An arginine in a loop of the cupin fold metalloprotein WbuC, from Rhodospirillales, faces a pair of glutamates on an 87-residue minibinder. The minibinder lays its fourth helix along this target and reaches with its tail toward a group of histidines. All structures and binding effects here are computational estimates, still to be confirmed by experiment.

Target sequence: MRTIDSRELADLTAAAAERPRRRLNINLHQDAADSVQRMVIAFEPETYIRPHRHPAQFETFILLRGRGTLLSFADDGRVETLVELAEDRVRVVEIPPGTWHSLVSRAEGTLVVEVKPGPYQPTAEADFAAWAPPEGHKDTDRCRDWMAQCTIGERYTHRA

Starting binder: MTEENKKKARELLEKIKDMPREERVEELKKFLSELTEEKAAEALQFMQNNPVFPPNAPYSSQIAMQIVQEEAFEELGLDFSYVYNPI

Structure prediction before any mutation:
Amino acid sequence: MRTIDSRELADLTAAAAERPRRRLNINLHQDAADSVQRMVIAFEPETYIRPHRHPAQFETFILLRGRGTLLSFADDGRVETLVELAEDRVRVVEIPPGTWHSLVSRAEGTLVVEVKPGPYQPTAEADFAAWAPPEGHKDTDRCRDWMAQCTIGERYTHRA
Amino acid sequence: MTEENKKKARELLEKIKDMPREERVEELKKFLSELTEEKAAEALQFMQNNPVFPPNAPYSSQIAMQIVQEEAFEELGLDFSYVYNPI
Repeated sequence: MRTIDSRELADLTAAAAERPRRRLNINLHQDAADSVQRMVIAFEPETYIRPHRHPAQFETFILLRGRGTLLSFADDGRVETLVELAEDRVRVVEIPPGTWHSLVSRAEGTLVVEVKPGPYQPTAEADFAAWAPPEGHKDTDRCRDWMAQCTIGERYTHRA
Repeated sequence: MTEENKKKARELLEKIKDMPREERVEELKKFLSELTEEKAAEALQFMQNNPVFPPNAPYSSQIAMQIVQEEAFEELGLDFSYVYNPI
């Protein structure tokens, strides 16, 4: 039997806040070949998650603490869905396979559980949204901020 | 990754898991620097998804190793965009 207590979750959050990416995770699965991947993810409002898809995998997110927005996008980058994850809003969401999506933290110390089928599959370049800046790009903060305030029907626009 | 390269990566992680943090970073940098950028990214993905700690080990051990791996990759200036699977 494996457990993660509140001190271990606090340690994860504190460590994530110190990283350049402002995110870290604890894996509950033993290795990449496991048929079910399960992890606890800490991420902060500064964290950038590039819009992407998983062609053959669903993803279930369960909010443990904090607040976030889960976004989905059409193939052309138009915002289709905004889901508010919070204790008094949506606590559990599942993303169908092939759905373009991203996630923005709305509170310091946000924690989610992610469950998806294994084995581990790296994301191919074609499965990152071409309109969204890659991690490390100078425009990632701008894109993240847009995702935090965008509305349904909007597309991300690059500044000239 | 070949099965031989997976074994080498796992053996490296076992070797360094009890070293001081700074030494762990340097050993990982040495291992990764001998690879092409594509191979280094594959090795890092494998290592992040194949922990070397027993199931009853404290999660602080996973967190610490994850940090070491990220620091080694960043200090080598390698492209991080393909290594960590997004949420």

Mutations are always in the binder, and each mutant is compared with the parent, the best design so far.

## Q48N/P55W/Y59E/I63W

The first mutant is Q48->N/P55->W/Y59->E/I63->W. Q48 grazes the target's N27, P55 and Y59 hydrogen-bond to its R2, and Y59 and I63 cover a patch including I4, L12, I26 and L28. The mutant is predicted to bind much more weakly. No reliable pose emerges; charge and bulk may disrupt this greasy patch, but no mutation is isolated.

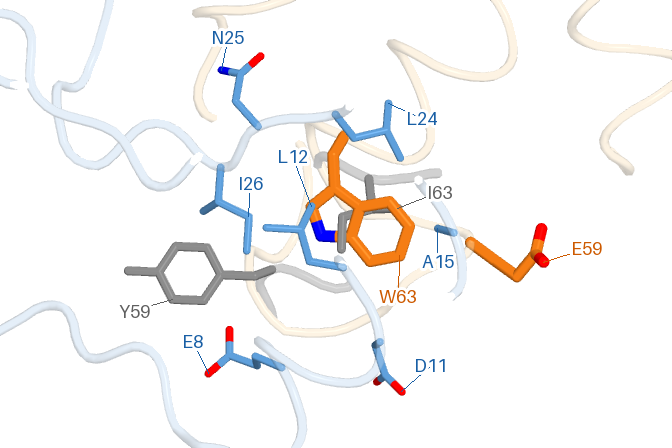
I63->W/Y59->E near target E8, L12 and I26, with old side chains gray, new ones orange and target residues blue. Throughout, dashed lines are the polar contacts of just the one model drawn; the text goes by what most predictions agree on, which may be fewer bonds.

## N50D

N50->D charges a loop residue that only brushes the target's Q30. The predicted effect is neutral. Aspartate makes no lasting contact, suggesting that the position contributes little here.

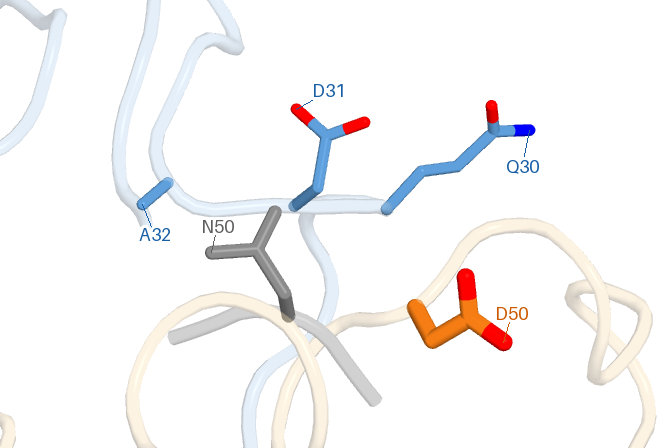
N50->D beside target Q30, D31 and A32.

## E70A/E74R

E70->A/E74->R replaces a glutamate salt-bridged to the target's R19 and another with no stable partner. The pair is computed to be strongly unfavorable. The pose becomes uncertain, plausibly because both mutations remove negative charge near target arginines.

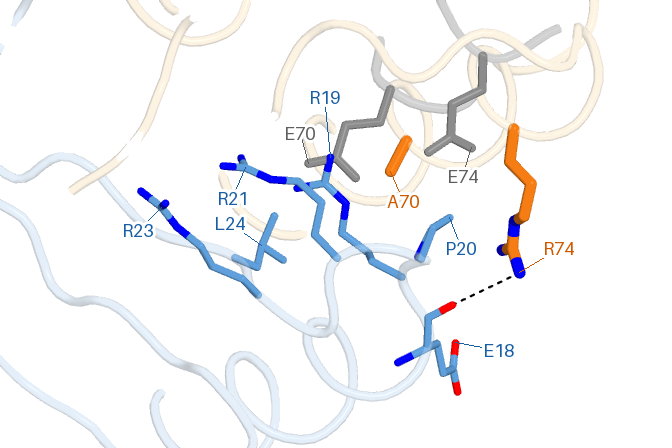
E70->A/E74->R near target R19, R21 and R23.

## S60Q

S60->Q lengthens a fourth-helix residue that has no steady hold on the target. This mutant is predicted to bind more tightly and becomes the parent. Glutamine hydrogen-bonds to the target's D11, apparently spanning a gap too wide for serine, although binder I63 loses contact with I26.

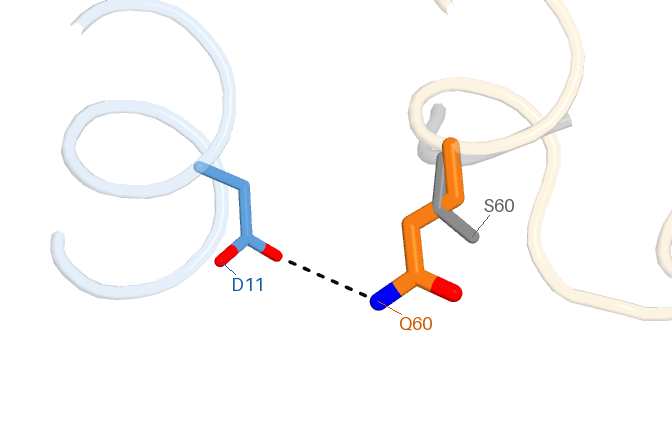
S60->Q with target D11.

## E70Q/V83R

In E70->Q/V83->R, the original residues pair with the target's R19 and skim its Y120, respectively. The predicted effect is strongly negative. Q70 still hydrogen-bonds to R19, while R83 stays marginal. A neutral amide probably cannot replace the salt bridge, though the added arginine may also cost something.

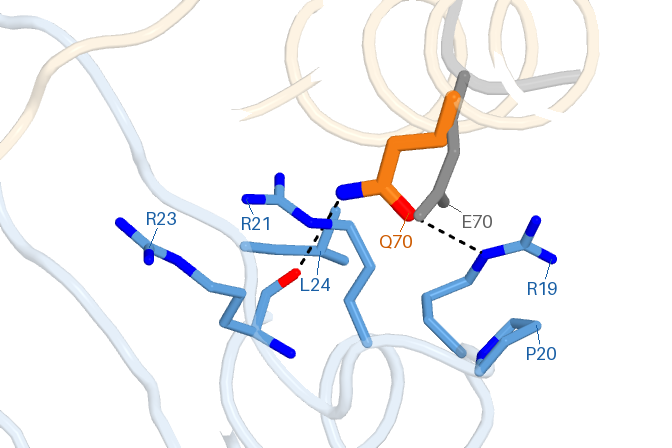
E70->Q near target R19 and R21.

## Q48N/Q62F/Q66N/E70K

Q48->N/Q62->F/Q66->N/E70->K alters a peripheral glutamine, the glutamines that hydrogen-bond to the target backbone at N27 and N25, and the partner of R19. Binding is predicted to be far weaker. The model finds no dependable pose. Phenylalanine cannot make the side-chain hydrogen bond and lysine should repel R19, so several causes are possible.

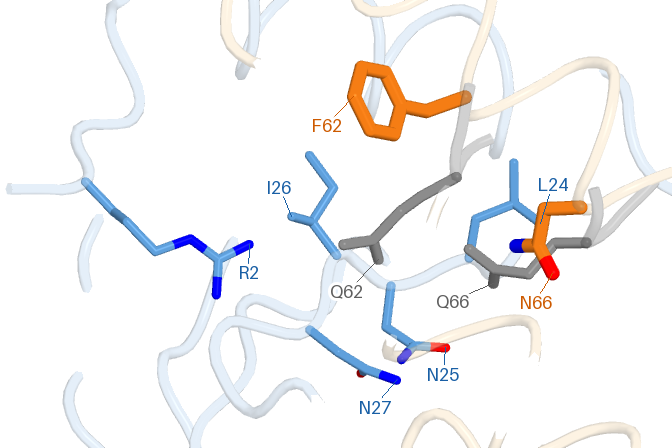
Q62->F/Q66->N, laid onto the parent's pose, along target L24 to N27.

## Q62N

Q62->N shortens a side chain that rests on the target's I26 and N27 and bonds to the N27 backbone. It is computed to be highly unfavorable. Asparagine merely grazes target R2, while binder Y59 regains its R2 contacts. In this setting the shorter amide seems unable to reach the strand.

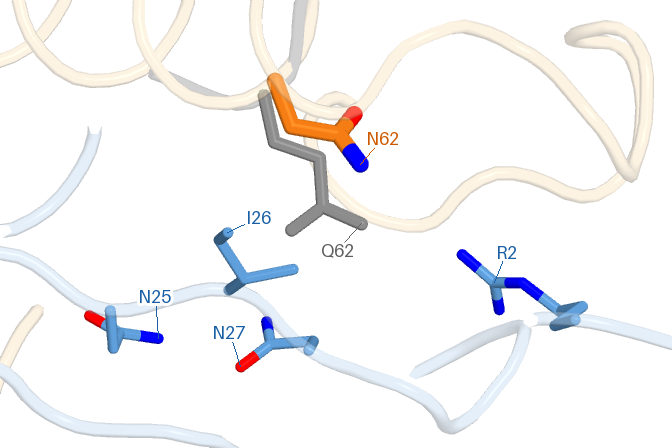
Q62->N beside target R2, I26 and N27.

## I67E/E70W/N85Y/I87H

I67->E/E70->W/N85->Y/I87->H spans helix and tail. I67 and E70 contact the target's R19, N85 makes glancing contacts, and the terminal I87 nestles among target I41, I49, F61 and L103. The predicted effect is heavily negative. With no credible pose, losing the salt bridge and putting a polar ring in a hydrophobic pocket are only candidate explanations.

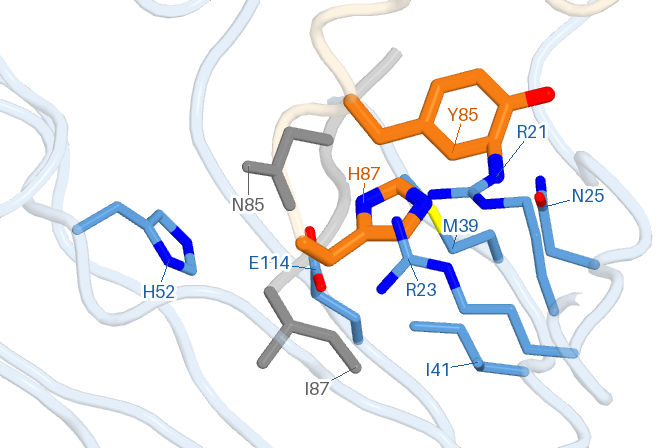
I87->H/N85->Y near target M39, I41 and H52.

## I67V/E70M/Y84F/P86V

I67->V/E70->M/Y84->F/P86->V changes the same neighbors of R19, plus tail residues lying against target M39 and Y120 (Y84) or M39 and I41 (P86). This mutant is predicted to bind more weakly. V86 preserves proline's contacts and F84 keeps Y120, but V67 and M70 scarcely reach R19. The missing salt bridge again offers a likely, unisolated cause.

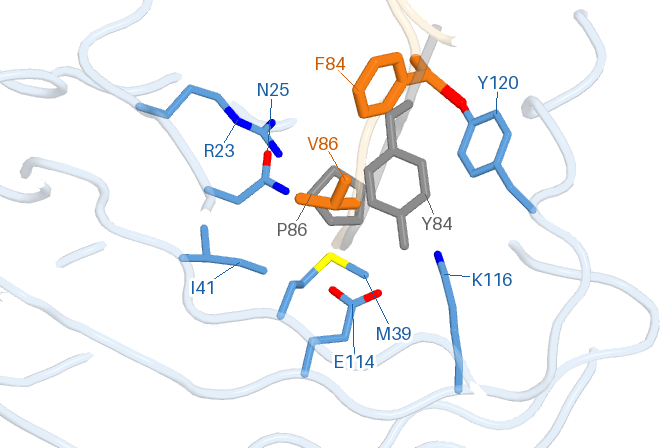
P86->V/Y84->F with target M39, I41 and Y120.

## F80V

F80->V shrinks a loop residue leaning on the target's R21. Predicted binding is essentially unchanged. Valine keeps that contact, so an aromatic ring appears unnecessary.

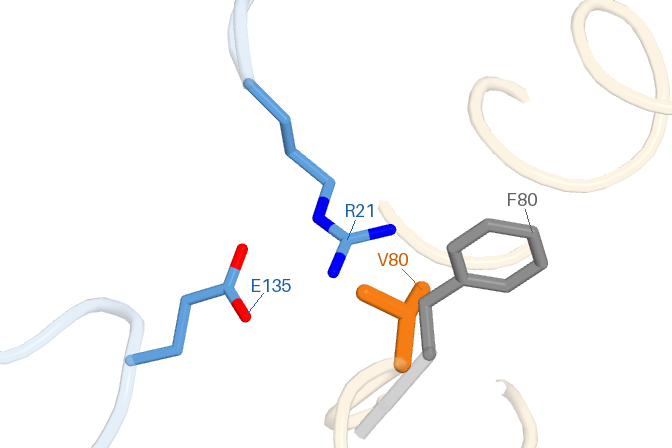
F80->V near target R21 and E135.

## P86Q

P86->Q replaces the proline that touches target M39 and I41. The computed effect is negligible. Glutamine retains only M39, suggesting that neither the ring nor its I41 contact is essential.

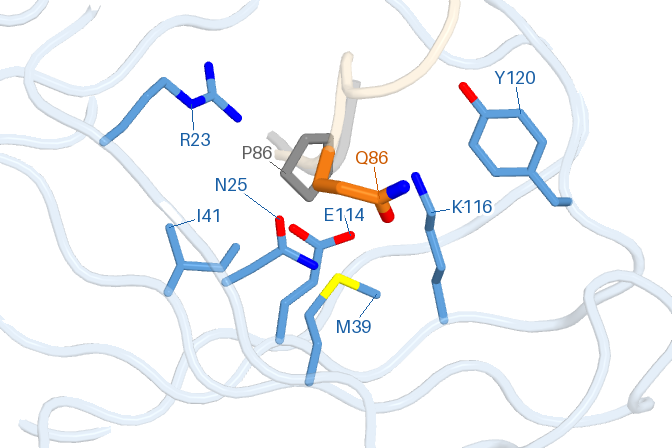
P86->Q beside target M39 and I41.

## S33E/A57S/Y59A/Q62N

In S33->E/A57->S/Y59->A/Q62->N, the first two positions lack stable target contacts, Y59 covers target I4, E8, I26 and L28, and Q62 bonds to the N27 backbone. The combination is computed to be favorable, and all four mutations pass into the new parent.

S57 hydrogen-bonds to target E8, A59 sits against E8 and I26, E33 stays free, and N62 touches the strand lightly. Binder Y84 and N85 gain hydrogen bonds to N27 and the Y120 backbone. Since Q62->N alone was unfavorable, context matters: removing the tyrosine may let the helix settle differently, though no single mutation can be credited.

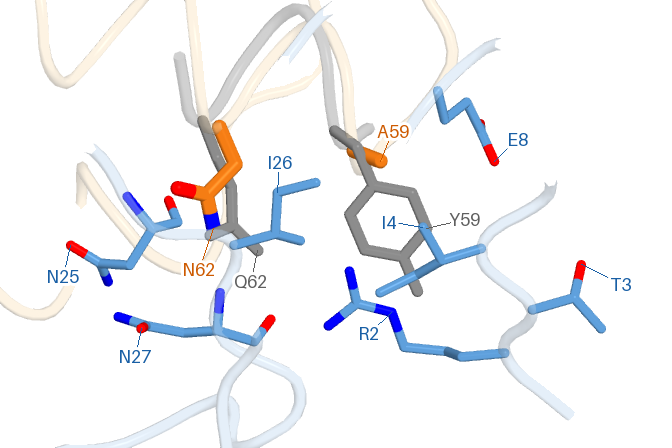
Y59->A/Q62->N near target E8, I26 and N27.

## Q66N

Q66->N trims a side chain that lies over target L24 and N25 and bonds to the N25 backbone. The mutant is predicted to bind far more weakly. Asparagine keeps the hydrogen bond but loses the packing, which suggests that glutamine's extra methylene matters.

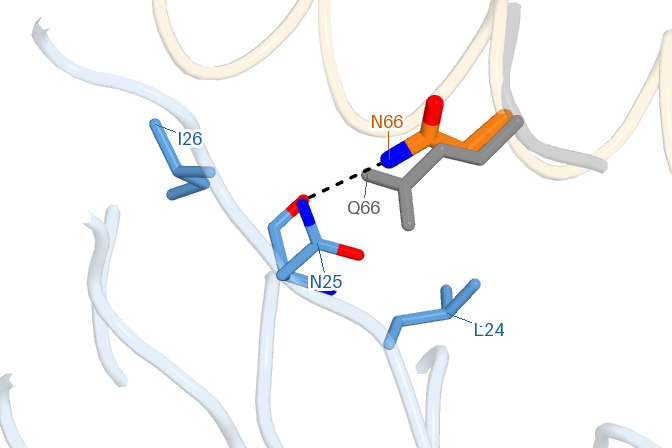
Q66->N along target L24, N25 and I26.

## Q45I/N49S

Q45->I/N49->S modifies the third helix, where Q45 contacts target A32 and Y120, and N49 bonds to N27 and touches Q30. The predicted effect is positive, making this mutant the parent. I45 extends its packing to D31, while S49 keeps the N27 bond and adds one to the H29 backbone. A nonpolar side chain and a compact hydroxyl may both fit this loop better.

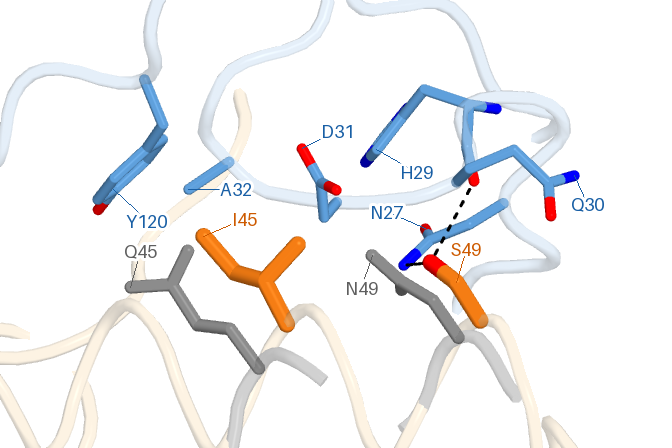
N49->S/Q45->I with target N27, H29, D31, A32 and Y120.

## K6W/Q48M

K6->W/Q48->M replaces a lysine salt-bridged to the target's D31 and a glutamine hydrogen-bonded to its N27. The pair is computed to be very unfavorable. W6 finds no partner and M48 moves onto A32, while binder I45 loses D31 and A32, and S49 loses N27. Together, the original polar contacts probably position the third helix.

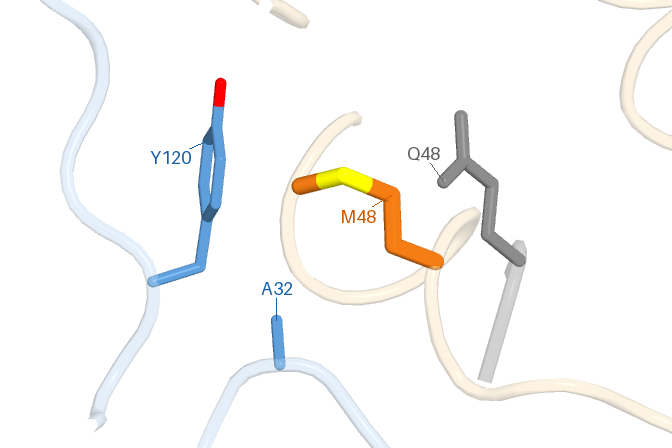
Q48->M near target A32 and Y120, with the old binder laid onto the new pose.

## F46N/I87F

F46->N/I87->F changes a residue skirting target Q30 and D31, and the isoleucine set among R23, I41, I49 and F61. Much weaker binding is predicted. F87 adds contacts with target F43 and L103, but N46 has no partner, and binder K6, I45 and S49 lose contacts at D31 or N27. The ring may crowd the pocket, or F46 may support the binder's fold; more pocket contacts do not ensure a better design.

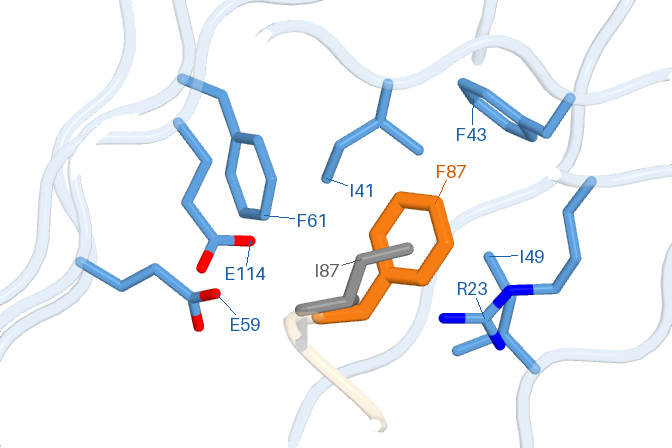
I87->F among target I41, F43, I49 and F61.

## What the target asks of a binder

The best design carries S33->E/Q45->I/N49->S/A57->S/Y59->A/S60->Q/Q62->N and is predicted to bind far more tightly than the start, with a confidently modelled interface.

Final binder: MTEENKKKARELLEKIKDMPREERVEELKKFLEELTEEKAAEALIFMQSNPVFPPNSPAQSNIAMQIVQEEAFEELGLDFSYVYNPI

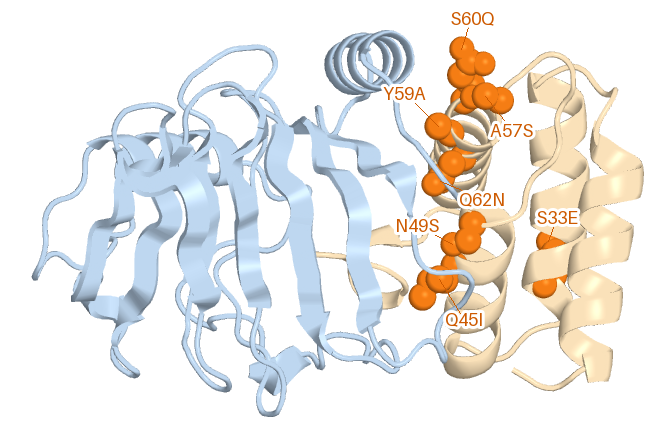
The final complex, with target pale blue, binder pale orange and side chains that differ from the start as orange spheres.

Along the fourth helix, the predictions favor glutamine at binder position 60 for target D11, glutamine at 66 for the strand at L24 and N25, and glutamate at 70 facing R19, accompanied by E71. Every mutant lacking E70 fares worse, though each carries other mutations. Binder A59 and I63 cover the surface around I26, and N62, which bonds to the N27 backbone in the final model, is favored only in the combination that includes S57 and A59.

At the target's N27-to-A32 segment, the models favor charged K6, polar Q48 and S49, and nonpolar I45. In the tail, the side chain of I87 fills the hydrophobic pocket while its backbone bonds to target H52 and H54. Binder positions 50, 80 and 86 tolerate the substitutions tried. The predictions argue against shortening Q66, shortening Q62 on its own, or removing negative charge near R19, and, less directly, against large rings at 63 and 87.